Q: The target is a tail-completion protein from unclassified Caudoviricetes: MSVRISQIVRMLKGVKLNFPVYSDYIPEGVTVPAVAVTNITNGHNRAIEGVKYGGSSMWRVTVVARRTNDVESIVESIEKLDNTKNADFQKIKAWLVTFEPKAPMQKSRRAFVDVQVYE

The starting design is a 91-residue minibinder: MERRVRRGIERAARFVRRADFRDPRNSRRALRLLLRLADVLAQAGPLGAYAAEAHRRNLAWYMANGLMTRKGARRIVRRFRRLERFVFEEQ

The two are predicted to dock like this:
Amino acid sequence: MSVRISQIVRMLKGVKLNFPVYSDYIPEGVTVPAVAVTNITNGHNRAIEGVKYGGSSMWRVTVVARRTNDVESIVESIEKLDNTKNADFQKIKAWLVTFEPKAPMQKSRRAFVDVQVYE
Amino acid sequence: MERRVRRGIERAARFVRRADFRDPRNSRRALRLLLRLADVLAQAGPLGAYAAEAHRRNLAWYMANGLMTRKGARRIVRRFRRLERFVFEEQ
């Protein structure tokens, strides 16, 4: 029926993300690097929900780290999922959405990667 | 439409590979080629418009942070290829 958050977490661990994964948002004050995963399927139309794959959903991965290079490295690791598969998903698509502009007072850097998974 | 986007990607990739990025004129040329990709992709319906906006934001961030080196430009091209593939779904 639907993709569970645990499958997304397992997918992210498969690209060697060795830090906490949170649901929906990264709590203030937590140790970085960290990521959060949010199901955004309903916010992005699915004319592409696949009869071919039994179903699909879109997830936003929020990446937070202290340095720009750390954020970029984590984003690149997640991007390696693009056009791959695993035990849970027959196809994975991944792409960078944006790097969030840094305000002068921010202690960390943030980026968003969207991932489409196909069962 | 997909062929037009692919030709644009190939042109941008060739330029990024060949250009001397120590010359700031080449960084500006790369920027123009990469921005044009968004314009073309945006014409591929709502998914195209979504992907074009993501590409524009990524490009703007690279410019604002002084990251439009050859390495940065190559990353942008690679990311745009992912966006293009997602929009057209290789059918």
């Amino acid at each position: 029926m639907s993709v569970r958050i645990s499958q997304i977490v397992r997918m992210l661990k498969g690209v060697k993300l060795n830090f906490p994964v949170y649901s929906d948002y990264i709590p203030e004050g937590v140790t970085v690097p960290a990521v959060a995963v949010t199901n955004i399927t309903n916010g992005h139309n699915r004319a592409i929900e696949g009869v071919k794959y039994g179903g699909s959903s879109m997830w936003r991965v929020t990446v937070v780290a202290r340095r720009t290079n750390d954020v970029e490295s984590i984003v690149e690791s997640i991007e390696k999922l693009d056009n791959t598969k695993n035990a849970d998903f027959q196809k994975i698509k991944a792409w960078l959405v944006t790097f969030e502009p840094k305000a002068p007072m921010q202690k960390s850097r943030r980026a968003f990667v969207d991932v489409q998974v196909y069962e | 439409m997909e062929r037009r986007v692919r030709r644009g990607i190939e042109r941008a990739a060739r330029f990024v590979r060949r250009a001397d990025f120590r010359d700031p004129r080449n960084s500006r040329r790369a920027l123009r080629l990469l921005l044009r990709l968004a314009d073309v992709l945006a014409q591929a319906g709502p998914l195209g418009a979504y992907a074009a906006e993501a590409h524009r934001r990524n490009l703007a961030w690279y410019m604002a942070n002084g990251l439009m080196t050859r390495k940065g430009a190559r990353r942008i091209v690679r990311r745009f290829r992912r966006l293009e593939r997602f929009v057209f779904e290789e059918q």

Where do they meet?

A: Binding has not been measured, so every structure and effect here is a computed prediction. On binder helix 3, Tyr50, Ala54, Arg57, Asn58, Trp61 and Tyr62 lie along the target strand from Trp95 to Phe99. On binder helix 4, Arg75, Arg79, Arg82 and Arg85 pair with the target's acidic Glu72, Glu76, Glu79 and Asp82, while Leu83 and Phe86 rest against target Trp95.

Q: Is the mutant with E2R, H55L and F86H expected to bind less well than the start?

A: No, it is expected to bind far better, and it becomes the incumbent, the design that further swaps build on. Binder His86 keeps the old ring's contacts with target Lys93 and Trp95, leaves Ile48, and hydrogen-bonds to Asp82, which phenylalanine cannot do. Binder Arg57 also gains hydrogen bonds to target Thr98 and the Val97 backbone. Binder positions 2 and 55 make no lasting contact, but the credit cannot be divided.

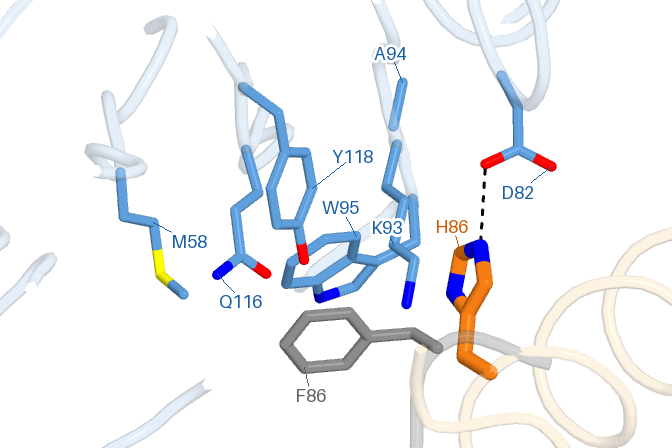
F86H near target Asp82, Lys93 and Trp95, with the old side chain gray, the new one orange and target residues blue. Here and below, any dashes link polar atoms that lie close in one sampled model; the text goes by what most predictions agree on, which may be fewer bonds.

Q: With M1S, R57Q and N58E, would you call the predicted result stronger or weaker?

A: Far weaker in the prediction, with no reliable placement on the target. Binder Met1 has no regular contact, but Arg57 and Asn58 both engage the target strand. Removing a positive charge and adding a negative one may suit this acidic site poorly.

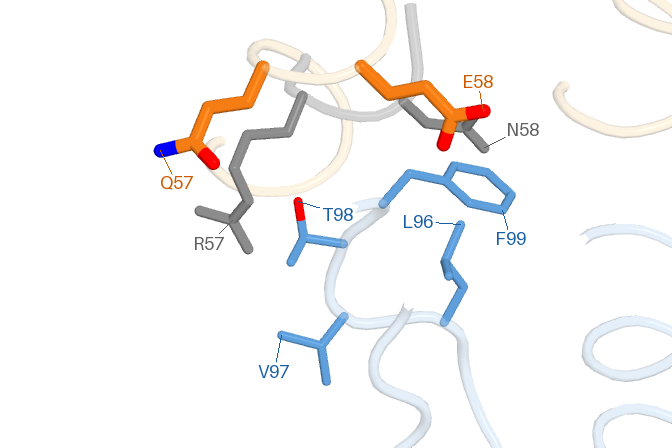
N58E and R57Q, laid onto the incumbent's pose, beside target Leu96 through Phe99.

Q: How do R57Q, N58D and Y62K alter the interaction?

A: The predicted interaction is greatly diminished, and the new contacts are uncertain. Besides changing the same two strand contacts, this mutant removes binder Tyr62, whose ring meets target Phe99 and whose hydroxyl bonds to Glu72. Any of the swaps could be responsible.

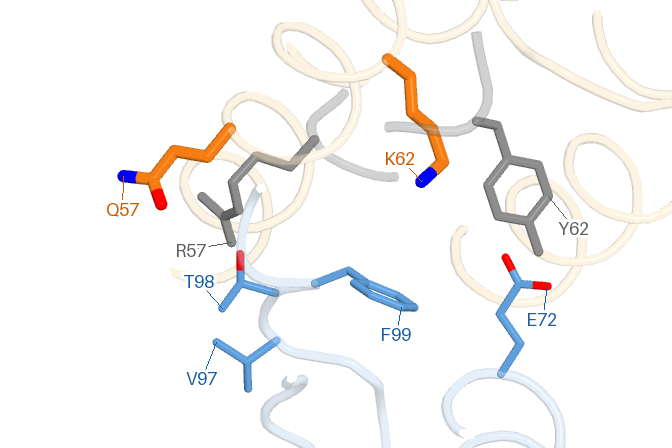
R57Q and Y62K with target Glu72, Val97, Thr98 and Phe99.

Q: I only have budget for mutants that improve predicted binding. Does R57M qualify?

A: It doesn't; predicted binding drops sharply. Binder Arg57 hydrogen-bonds to target Val97 and Thr98, whereas methionine only grazes Thr98. This suggests that, in this pose, a long nonpolar chain cannot stand in for arginine's charged tip.

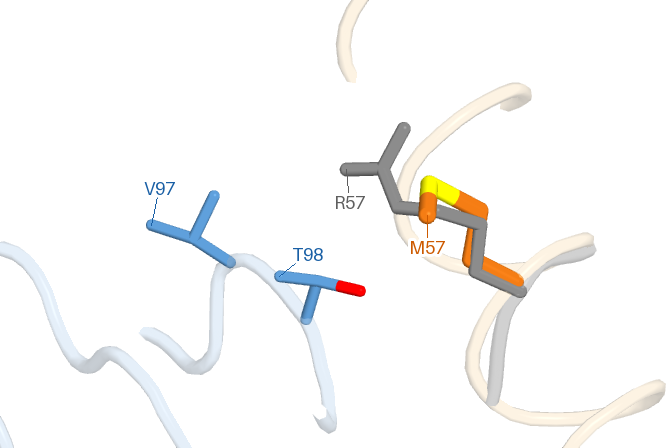
R57M beside target Val97 and Thr98.

Q: Is the H86R mutant predicted to be the better binder?

A: No, it is predicted to be far worse. Binder His86 bonds to target Asp82 while lying against Lys93 and Trp95, and with arginine no dependable arrangement emerges. Arginine could in principle pair with Asp82, but it may be too long here, or repelled by Lys93.

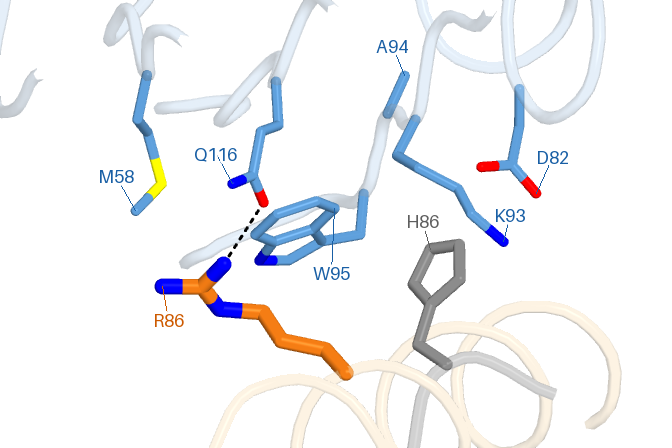
H86R with target Asp82, Lys93 and Trp95.

Q: Could L55Y, F80L and H86F cost the binder some grip?

A: Yes, the modelled grip loosens greatly, and the docking becomes uncertain. Restoring binder Phe86 removes the group that bonds to target Asp82. Yet the starting design docks with phenylalanine there, so the swaps at 55 and 80, outside the incumbent's contacts, may also matter.

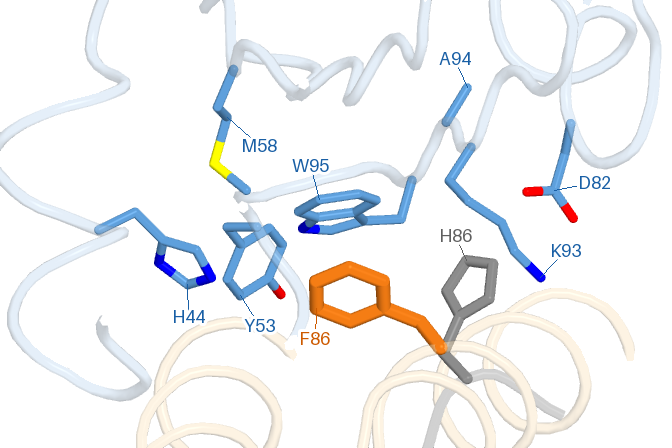
H86F among target Asp82, Lys93 and Trp95.

Q: Is weaker binding expected from R6L, S27A and V40T?

A: Yes, much weaker binding is expected. These positions on binder helices 1 and 2 make no consistent target contact before or after, so the contacts don't explain it.

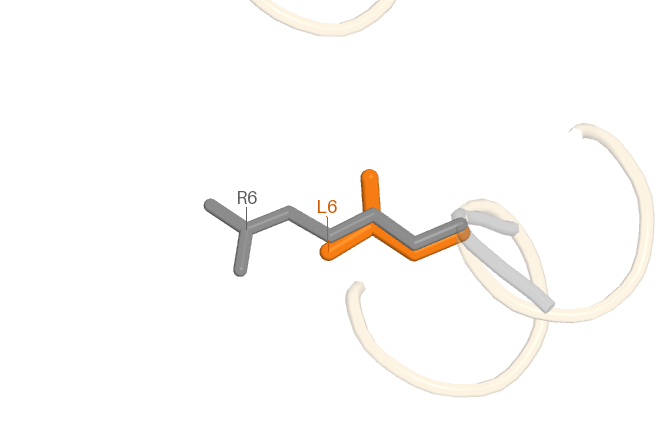
R6L, with no target residue near enough to draw.

Q: Would W61Y, R75K and R82H make a stronger or weaker binder in the prediction?

A: Much weaker, by prediction. Binder Tyr61 still meets target Thr68 and Phe99, and binder Lys75 keeps the salt bridge to Glu76, though with less packing. Binder His82 hydrogen-bonds to target Asp82 and the Ala94 backbone, but gives up arginine's salt bridges to Glu79 and Asp82. Binder Arg57 loses its hydrogen bonds too, so the cause may be shared.

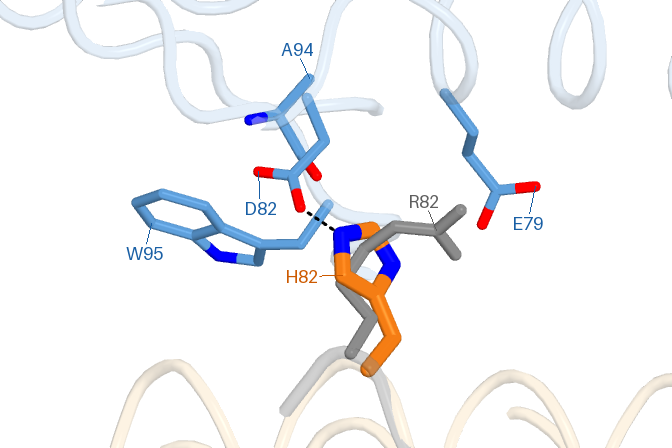
R82H with target Glu79, Asp82, Ala94 and Trp95.

Q: What do A54L, R79K and L83F do to the interaction?

A: They greatly diminish it in the prediction, leaving no trustworthy pose. Binder Ala54 and Leu83 face the target strand, where larger side chains might crowd it. Binder Arg79 bridges target Glu72 and Glu79, which lysine's smaller charged group may struggle to do.

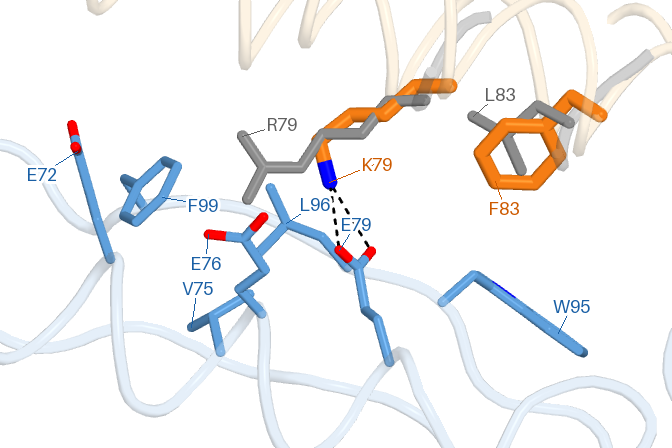
R79K and L83F with target Glu72, Glu79, Trp95 and Leu96.

Q: Does the mutant with L67I, R82K and Q91S qualify for my budget?

A: It doesn't; expected binding falls steeply, and the binder's position is unresolved. In the binder's loops, Leu67 only brushes target Thr68 and Gln91 has no lasting partner. Replacing binder Arg82, which pairs with target Glu79 and Asp82, is a plausible but unproven cause.

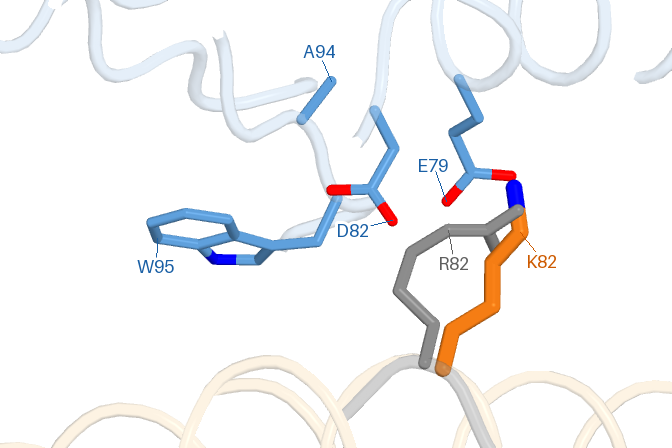
R82K beside target Glu79, Asp82 and Trp95.

Q: Is the mutant with L47Q, G48A and R57Q predicted to bind better?

A: No, it is predicted to bind far worse, without a credible docked structure. Binder Arg57 is again replaced at the target strand. Binder Leu47 and Gly48 have no regular target contact, though changing them could disturb helix 3.

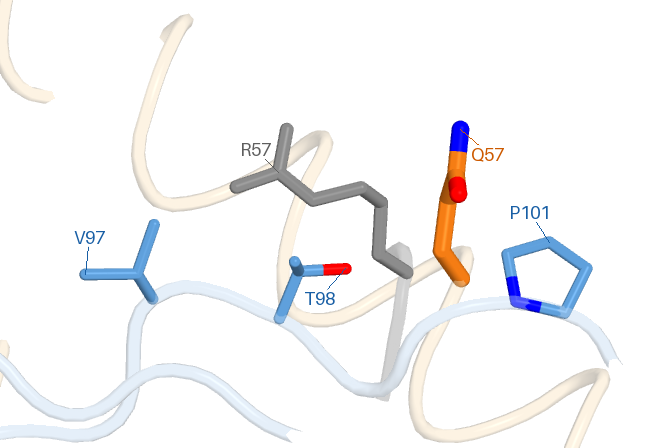
R57Q near target Val97, Thr98 and Pro101.

Q: Could L83V cost the binder some of its grip?

A: No, the predicted grip tightens, and this mutant becomes the incumbent. Valine on binder helix 4 touches target Trp95 as leucine does, but the pose shifts. Binder Leu47 now reaches Trp95, and binder Tyr50 gains contact with target Leu96 and a hydrogen bond to Arg60. The shorter side chain may let the helices settle differently. Binder Arg57 leaves target Val97 and Thr98, so those hydrogen bonds are apparently not needed in every pose.

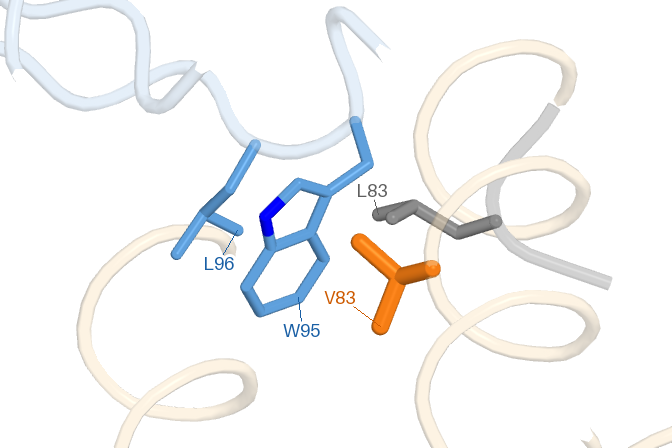
L83V beside target Trp95 and Leu96.

Q: Is L67V expected to bind less well than this incumbent?

A: Yes, far weaker binding is predicted. Leu67, in a binder loop, skims target Thr68, Asn69 and Glu72, while valine holds no contact. Binder Tyr50 also loses its packing against target Trp95, as do binder Arg57 against Pro101 and binder Tyr62 against Glu72. The loop may help position helix 3.

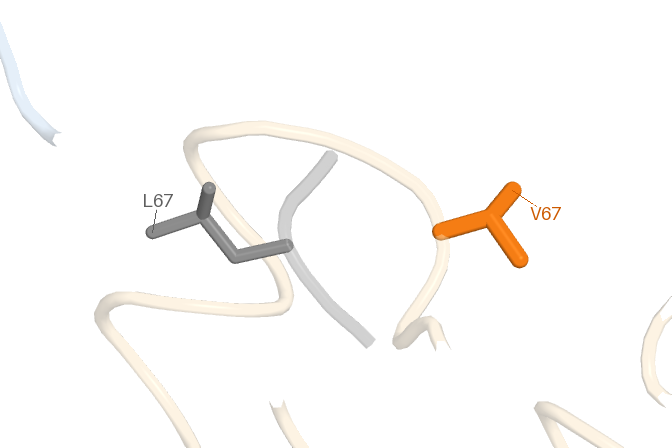
L67V, with the old binder laid onto the new pose and no target residue near enough to draw.

Q: With E10R, would you call the predicted result stronger or weaker?

A: Neither; predicted binding is comparable, so the incumbent keeps Glu10. This position on binder helix 1 stays out of the interface with either charge, and a new contact between binder Tyr50 and target Ile48 brings no clear benefit.

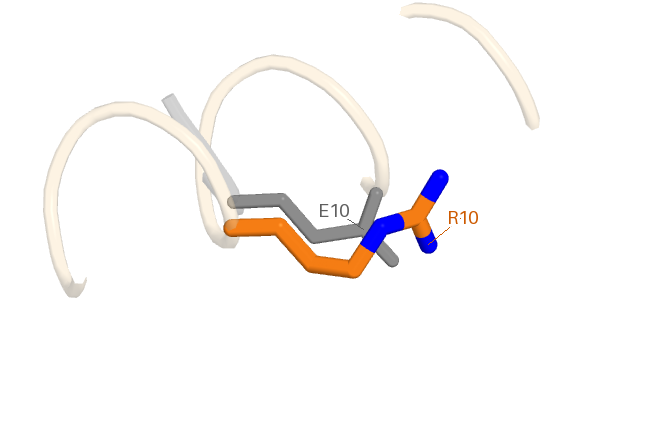
E10R, with no target residue within drawing range.

Q: How do L47H, A51V and R79L alter the interaction?

A: The computed interaction is much diminished, with no convincing placement. Binder Leu47 and Ala51 both lie against target Trp95, which may tolerate added polarity or bulk poorly. Leucine also cannot make binder Arg79's salt bridges to target Glu72 and Glu79. These effects cannot be separated.

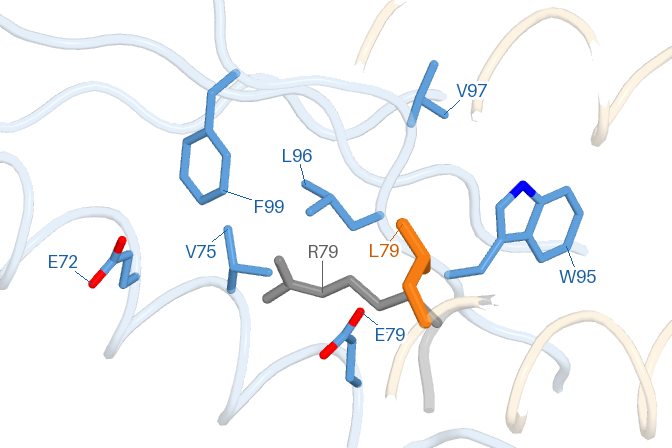
R79L with target Glu72, Glu79 and Val97.

Q: Do R57L, L67R and R75K earn a place in my budget?

A: They don't; predicted binding goes far down, and the new contacts cannot be trusted. In the incumbent, Arg57 rests on target Pro101, Leu67 sits at the interface's edge, and Arg75 pairs with target Glu76. Disturbing any of them might contribute.

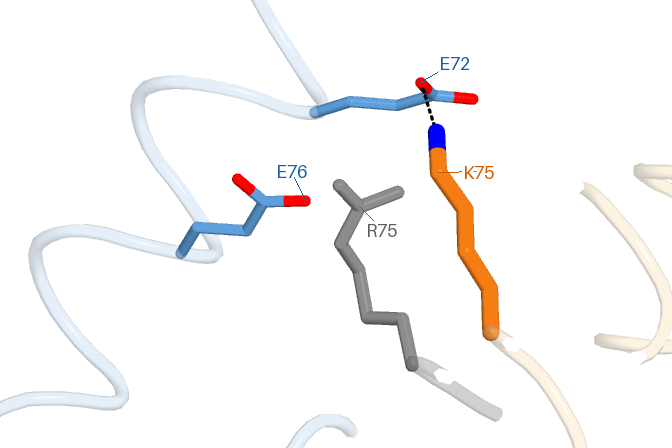
R75K beside target Glu72 and Glu76.

Q: Which design comes out best overall?

A: The one carrying E2R, H55L, L83V and F86H. It has a confidently modelled interface and is predicted to bind far better than the start. Its sequence is: MRRRVRRGIERAARFVRRADFRDPRNSRRALRLLLRLADVLAQAGPLGAYAAEALRRNLAWYMANGLMTRKGARRIVRRFRRVERHVFEEQ

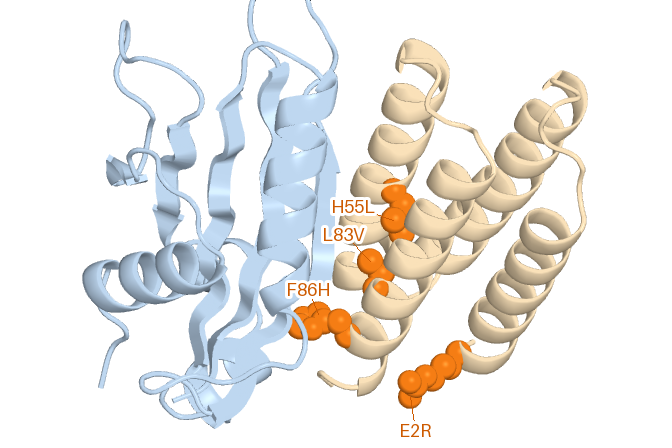
The final complex, with the target pale blue, the binder pale orange and side chains that differ from the start as orange spheres.

Q: What does this target want from a binder?

A: The predictions favor nonpolar cover along the target strand from Trp95 to Phe99. Binder Leu47, Tyr50, Ala51 and a compact Val83 surround Trp95, while the binder's aromatic Trp61 and Tyr62 meet Phe99. Hydrogen bonds accompany this packing, from binder Tyr50 to target Arg60 and Asp114, and from binder Asn58 to the target's Val97 backbone. The predictions also favor arginines at binder positions 75, 79 and 82 opposite the target's acidic helix, although these are only changed alongside other residues.

The clearest things to avoid come from single swaps in the binder: methionine for Arg57, arginine for His86 and valine for Leu67 each greatly weaken predicted binding. The predictions therefore favor keeping a long charged side chain at 57, a compact polar ring at 86, and leucine at 67, however lightly it touches the target.